The starting design is a 66-residue helical minibinder that rests its first and third helices against a cytidine deaminase from a Nitrospirota bacterium.

Target sequence: MSELLVLIKAAQEALGFSQPRYSNFSVGVAVQTESGRVYKGSNFENPSLMMSLCAEKVAILKALSEVKEDIKKILILSQEDEYCYPCGSCRQFIYEFCPQAEIYLYSSKGIKKYTIEELLPHAFKR

Starting binder: GHRRERLSEDAEFFRRVIERLLEEAGGRSPEEAREVADRGVRALEDHDDMDAAFYAAAEYLLELRS

Folding the sequences together gives this model.
């Protein structure tokens, strides 16, 4: 089975745990480390906020917590079956913590592949 | 005021999320998870910016990996 099929299934599983109480927009993400470990994330929304905890940040933080490996692949999908691009905040986060990761966007129309440099060519350094 | 109340609610939410995520992932003690959350909360309070909070948490996790 291709590594992308594994990630698609993991991200679809994460989608089922999404808690988008205010936007009703669910996102699932799977990240894969250098050794093949997979971590999943889904979005949360807080009543006081505005704040959206992007599914990307959830998955990345889980990976950073457990392993001393680079994140090599990030796969993103949404409930709407449209390509779900990471927001600017998450692009900056990926740039800082997963700069060599390949970013995959999945829909029934196929897969789009990006590097973070393609999505954020003039990244802001922190 | 309202800003202080929002910040307190956002900090509480951030702590719960971080502690839950780190518990789910494994690999960190409850004490370490609280330290990660504390670093993010300080950044949130300093900058009134949840992105800063997640950034600080991630940076601390990298330090713990060292």
């Amino acid at each position: 089975m291709s590594e992308l099929l594994v990630l698609i299934k993991a991200a679809q599983e994460a989608l089922g745990f999404s808690q988008p109480r205010y936007s009703n927009f669910s996102v699932g993400v799977a990240v894969q480390t250098e050794s093949g470990r997979v971590y999943k994330g889904s979005n949360f929304e807080n009543p006081s906020l505005m704040m959206s905890l992007c599914a990307e940040k959830v998955a990345i933080l889980k990976a950073l917590s457990e392993v001393k490996e680079d994140i090599k692949k990030i796969l993103i999908l949404s409930q709407e079956d449209e390509y779900c691009y990471p927001c600017g905040s998450c692009r900056q986060f990926i740039y800082e913590f997963c700069p060599q990761a390949e970013i995959y966007l999945y829909s029934s129309k196929g897969i789009k592949k990006y590097t973070i440099e393609e999505l954020l060519p003039h990244a802001f350094k922190r | 005021g309202h800003r202080r109340e929002r910040l307190s609610e956002d900090a509480e939410f951030f702590r719960r999320v971080i502690e839950r995520l780190l518990e789910e992932a494994g690999g960190r003690s409850p004490e370490e998870a609280r330290e990660v959350a504390d670093r993010g909360v300080r950044a949130l309070e300093d900058h009134d910016d949840m992105d800063a909070a997640f950034y600080a948490a991630a940076e601390y996790l990298l330090e713990l990996r060292s």

The binder's helix 1 runs past target Asn46, Phe44, Leu53, Val58 and Lys62, and the loop after it reaches target Ser65. Helix 3 lies against target Leu61, Phe93 and Phe97, with binder Asp51 forming a salt bridge to target Lys57. All structures and binding effects here are computed, and none has been tested by experiment.

The first step is A58H, at a helix 3 alanine that sits against target Phe93 and Phe97. This variant is predicted to bind far less tightly than the starting design. No reliable bound arrangement emerges, probably because an imidazole ring cannot fit where a methyl group meets two phenylalanines.

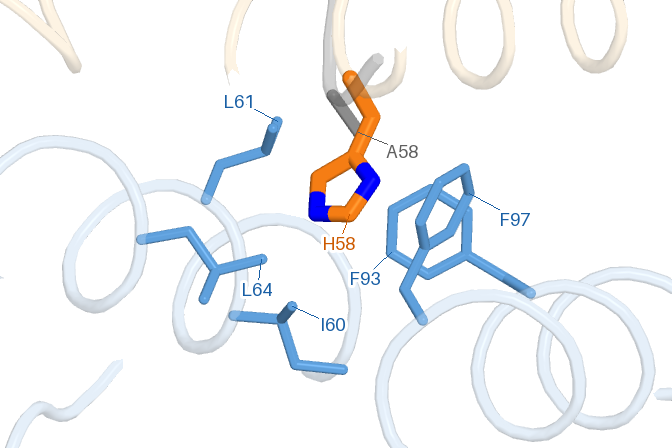
A58H near target Phe93 and Phe97, with the old side chain gray, the new one orange and target residues blue. Only one of the repeated predictions is pictured each time, with dashes for its possible hydrogen bonds; the text counts only contacts that most of the models share.

E24D shortens a binder glutamate that forms a salt bridge with target Lys62. With this substitution, predicted binding stays about the same. Asp24 makes no lasting target contact, so the bridge appears to contribute little. The starting design remains the current lead.

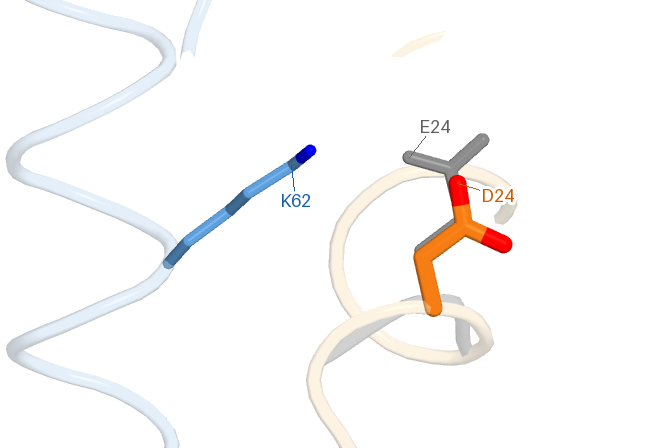
E24D beside target Lys62.

L21V changes a helix 1 leucine touching target Val58 and Lys62. Introducing it raises predicted affinity, and the variant becomes the current lead. Val21 keeps only the Lys62 contact. A smaller hydrophobic side chain may let the helix settle more comfortably, though the contacts alone do not explain the gain.

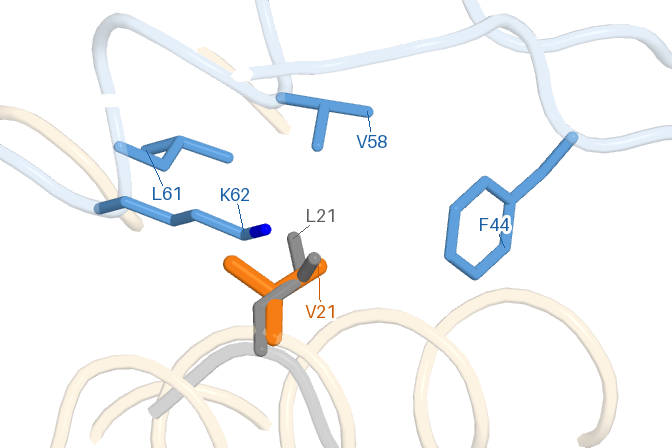
L21V among target Phe44, Val58, Leu61 and Lys62.

I18E+L62P alters binder Ile18, which grazes target Leu61, and binder Leu62, which rests on target Phe97. The computed effect is a large reduction in binding, with no dependable pose. Proline could disrupt helix 3, and glutamate could put charge in a hydrophobic setting, but the pair cannot be separated.

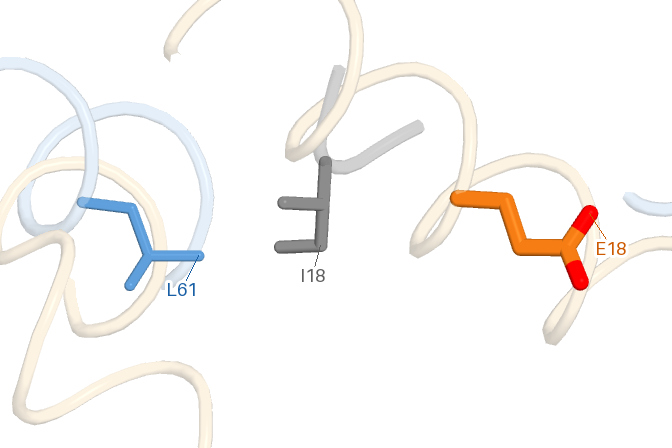
I18E, overlaid on the earlier design's pose, near target Leu61.

A25L enlarges a binder alanine lying against target Lys62. It yields a binder expected to grip less firmly than the current lead. Leu25 adds target Tyr39 and Glu66 to its contacts, while binder Arg28 stops packing against target Ser65. The extra bulk may displace the neighboring loop, so more contacts need not mean a better fit.

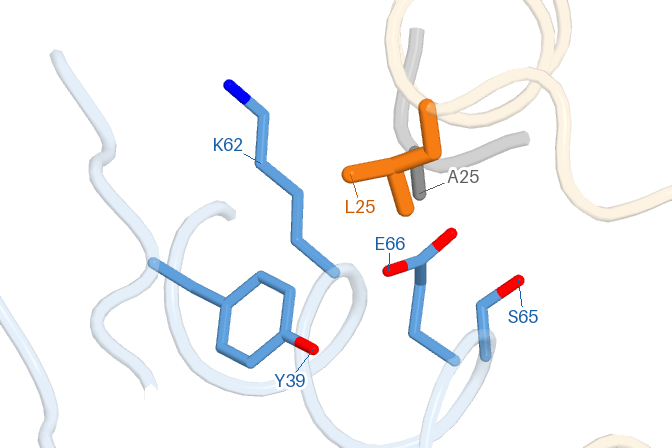
A25L with target Tyr39, Lys62, Ser65 and Glu66.

R16E reverses the charge of a helix 1 residue with no persistent target contact. Modeled binding is likely equal to that of the current lead. Glu16 also stays clear of the target, which probably explains the tolerance, although binder Val21 picks up target Val58.

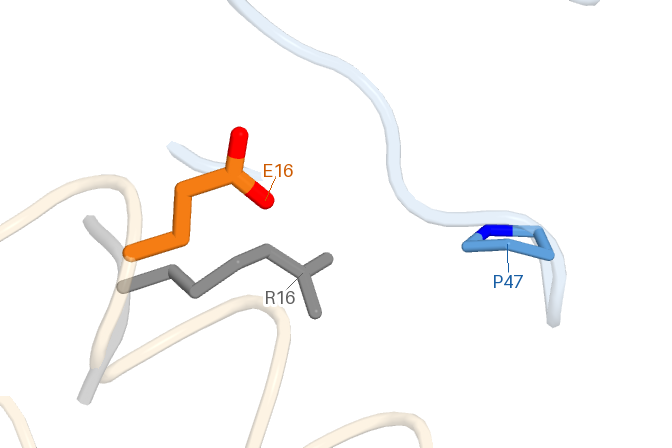
R16E near target Pro47.

F13E replaces a binder ring that lies over target Phe44, Glu45 and Asn46. The variant is predicted to bind about as tightly as the current lead. Glu13 touches target Leu49 instead, and binder Phe54 loses target Lys57. The ring seems dispensable in this design.

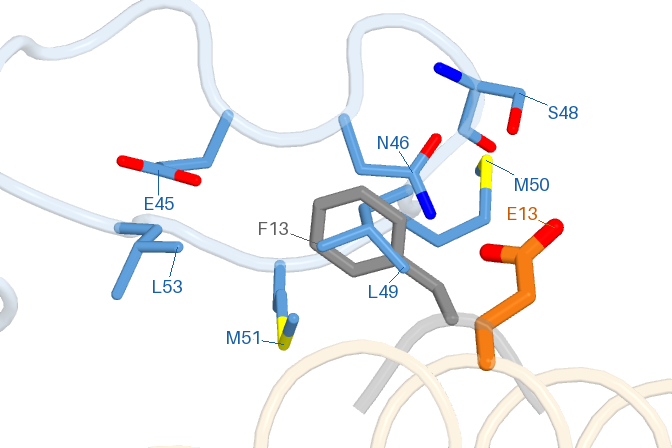
F13E near target Glu45, Asn46, Leu49 and Met51.

R28H changes the binder's loop arginine, which packs against target Ser65 and hydrogen-bonds to its backbone. If histidine goes in, binding is expected to weaken. His28 preserves both interactions, but binder Ala25 loses target Lys62 and binder Leu61 loses target Leu64, while binder Val21 and Glu24 gain contacts. A stiff ring may shift how this end of the binder sits.

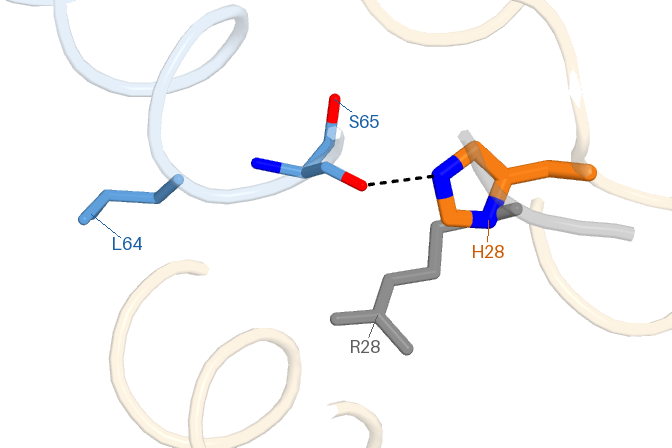
R28H beside target Leu64 and Ser65.

F13Y adds a hydroxyl to the binder ring covering target Phe44, Glu45 and Asn46. Introducing it leaves predicted affinity about where it was. Tyr13 touches target Asn46 and Met51, again suggesting that this position can trade partners at little cost.

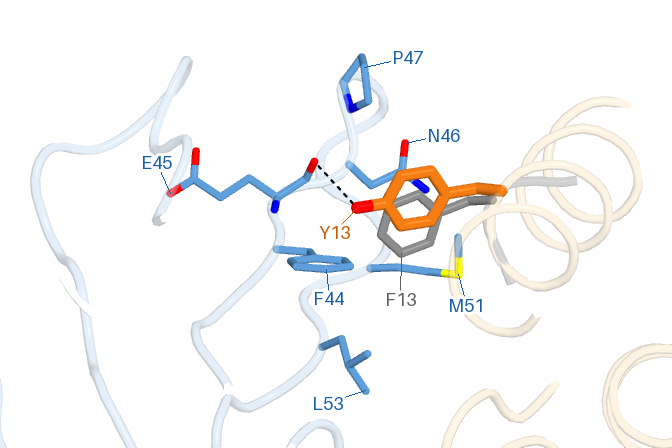
F13Y with target Phe44, Asn46 and Met51.

L62E places a charge where binder Leu62 meets target Phe97. Judged against the current lead, the predicted effect is a reduction in binding. Glu62 still reaches Phe97, but binder Arg65 loses a backbone hydrogen bond to target Lys68. A carboxylate is costly to strip of water and probably suits the aromatic face less well than leucine.

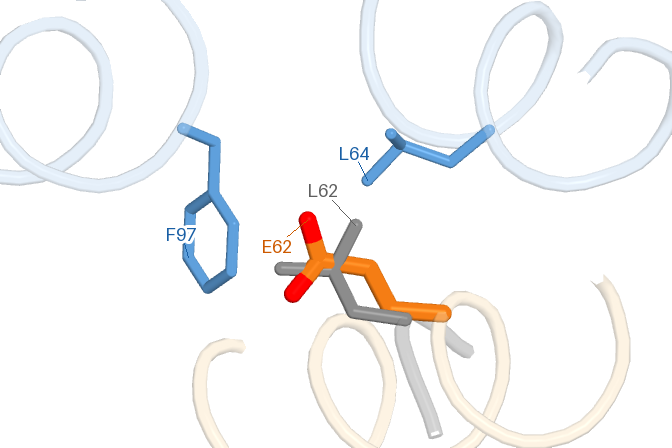
L62E near target Leu64 and Phe97.

R28K exchanges one long, positive side chain for another where the binder's loop meets target Ser65. It yields a binder predicted to grip about as firmly. Lys28 retains the packing and the hydrogen bond to the Ser65 backbone, so a flexible amine appears to serve as well as arginine.

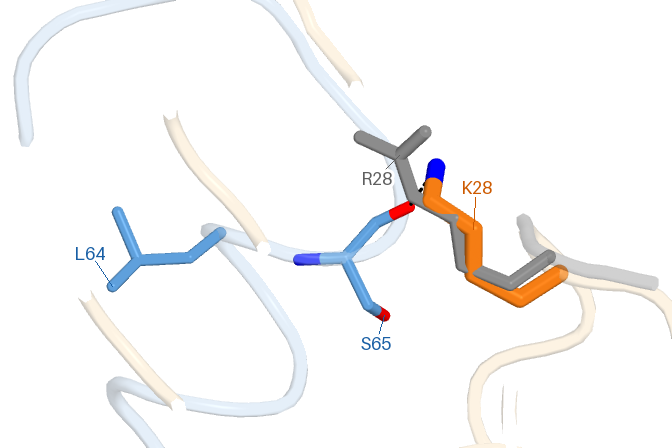
R28K beside target Leu64 and Ser65.

R28F puts phenylalanine in place of the same arginine at target Ser65. Computed binding is likely far worse than that of the current lead, and the complex has no trustworthy pose. Together with histidine, this suggests that the site accommodates rigid rings poorly.

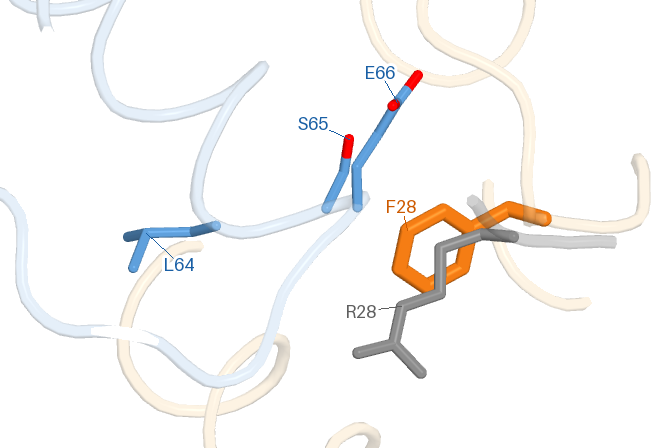
R28F near target Leu64, Ser65 and Glu66.

R20A trims a helix 1 arginine that leans on target Phe44. The variant is predicted to bind about as tightly as the current lead. Ala20 no longer reaches the target, while binder Val21, Met50 and Phe54 gain contacts with target Val58, Leu53 and Phe93, respectively. Either the arginine adds little or these make up for it.

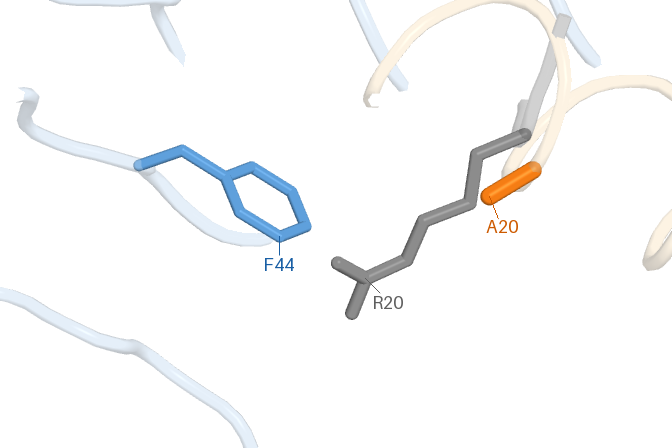
R20A beside target Phe44.

R28L substitutes leucine for the loop arginine that touches and hydrogen-bonds to target Ser65. With this change, binding is expected to improve, and it joins L21V in the current lead. Leu28 packs against Ser65 without the hydrogen bond. Binder Val21 gains target Phe44 and Val58, and binder Leu22 gains target Leu61, though binder Tyr55 loses target Gln92. A compact aliphatic side chain may let helix 1 seat better, making shape more important here than the bond.

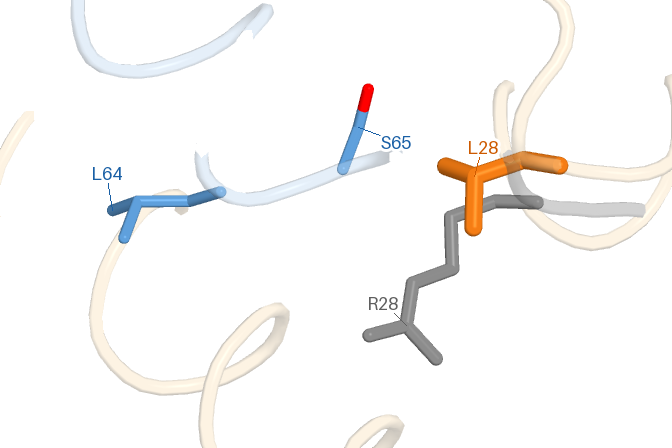
R28L beside target Leu64 and Ser65.

D10K+V21Y changes binder Asp10, which hydrogen-bonds to target Asn46 and Ser48, and binder Val21, which contacts target Phe44, Val58 and Lys62. Introducing the pair sharply lowers predicted affinity. Lys10 gives up those bonds and touches target Met51, Tyr21 loses Lys62, and binder Asp51 loses its hydrogen bond to target Ser89. Crowding at position 21 would fit the earlier preference for valine over leucine, but lysine could also be responsible.

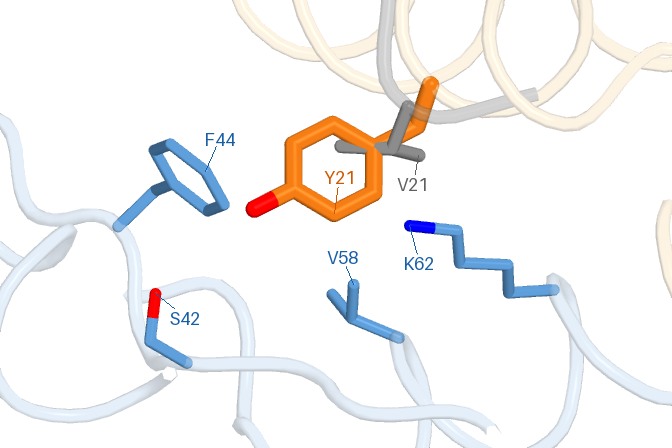
V21Y among target Ser42, Phe44, Val58 and Lys62.

R65K alters a helix 3 arginine that, in the current lead, hydrogen-bonds to the backbone of target Ser65 and touches target Lys68. The modeled effect on binding is neutral. Binder Lys65 keeps both and adds packing against target Ser65 and Glu66, so either long, positive side chain seems adequate.

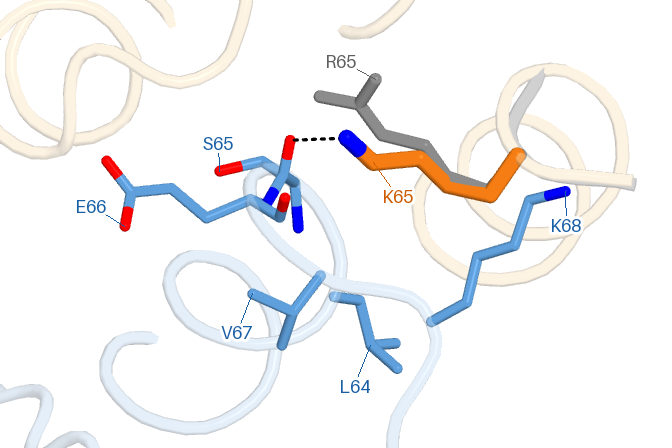
R65K with target Ser65, Glu66 and Lys68.

D10V+E59Y replaces two binder acids, Asp10 at target Asn46 and Ser48, and Glu59 at target Phe97. The pair yields a binder predicted to grip more firmly, and both substitutions enter the current lead. Val10 contacts target Leu49 and Met51, while Tyr59 lies against target Glu96 and Phe97 and hydrogen-bonds to Glu96. Binder Arg6, Glu9 and Phe13 also engage Leu49. Covering hydrophobic surface could help at either site, as could removing a negative charge near Glu96, so neither substitution can take the credit alone.

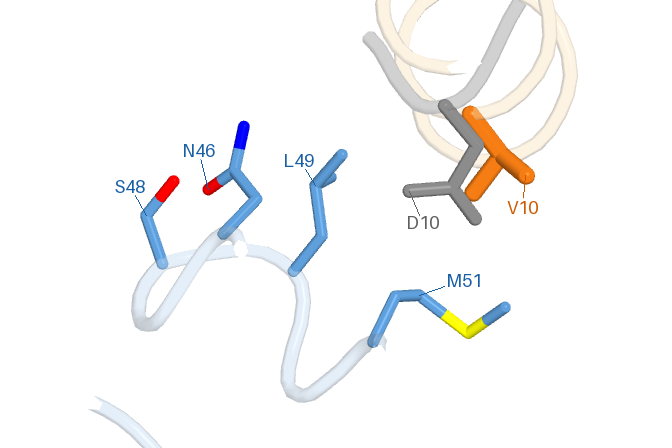
D10V with target Asn46, Ser48, Leu49 and Met51.

F54I removes a helix 3 ring that spans target Leu53, Lys57, Leu61 and Phe93. Predicted binding is likely worse than that of the current lead. Ile54 misses target Leu61, and helix 1 loses contacts with target Leu53 and Leu61, despite new polar interactions elsewhere. The broad ring probably fills space that helps seat both helices.

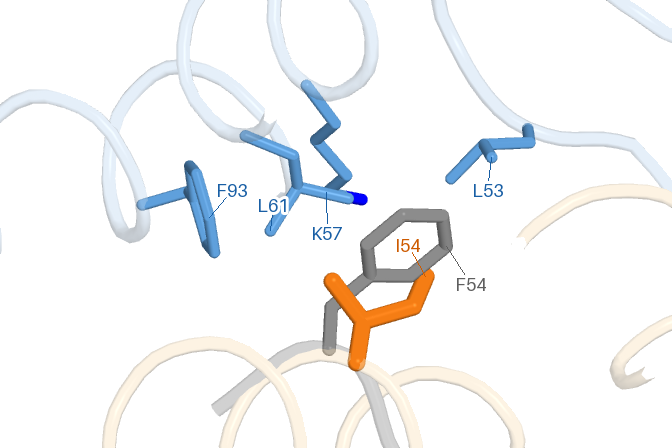
F54I among target Leu53, Lys57, Leu61 and Phe93.

V10E+F13W changes binder Val10, on target Leu49 and Met51, and binder Phe13, which now touches those two plus target Phe44, Glu45, Asn46 and Leu53. The variant is predicted to bind less tightly than the current lead. Glu10 only brushes Leu49, and Trp13 gains target Ser52 but loses Glu45, Met51 and Leu53. Charge on a hydrophobic patch, an oversized ring or both could be the cause.

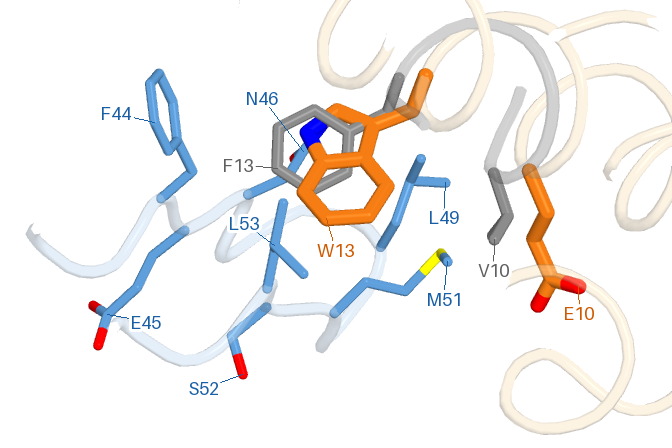
V10E+F13W near target Phe44, Asn46, Leu49, Met51 and Ser52.

The best design overall carries D10V+L21V+R28L+E59Y. It is predicted to bind far better than the starting design, with a confidently modeled interface.

Final binder: GHRRERLSEVAEFFRRVIERVLEEAGGLSPEEAREVADRGVRALEDHDDMDAAFYAAAYYLLELRS

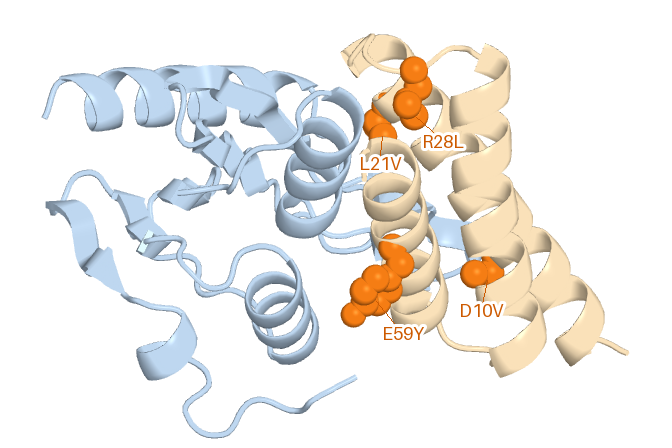
The final complex, with the target pale blue, the binder pale orange and the side chains that differ from the start as orange spheres.

The predictions favor a binder that covers this target's hydrophobic surface with side chains of well-matched size. On helix 3, that means a broad ring at 54 across target Leu53, Leu61 and Phe93, a small residue at 58 against target Phe93 and Phe97, and leucine at 62 beside Phe97. Binder Asp51 and Tyr55 also sit in this interface, though neither is varied. On helix 1 and its loop, the favored choices are valine at 21, alanine at 25 and leucine at 28, facing target Phe44, Val58, Lys62 and Ser65. Valine at 10 and tyrosine at 59 are favored as a pair, reaching target Leu49 and Met51 at one site and target Glu96 and Phe97 at the other.

Binder positions 13, 16, 20, 24 and 65 tolerate the single substitutions tried. The predictions argue against extra bulk at 25 or 58, rings at 28, a smaller side chain at 54 and negative charge at 62. With less certainty, because they appear only in pairs, they also discourage proline in helix 3, large rings at 13 or 21, and glutamate or lysine at 10.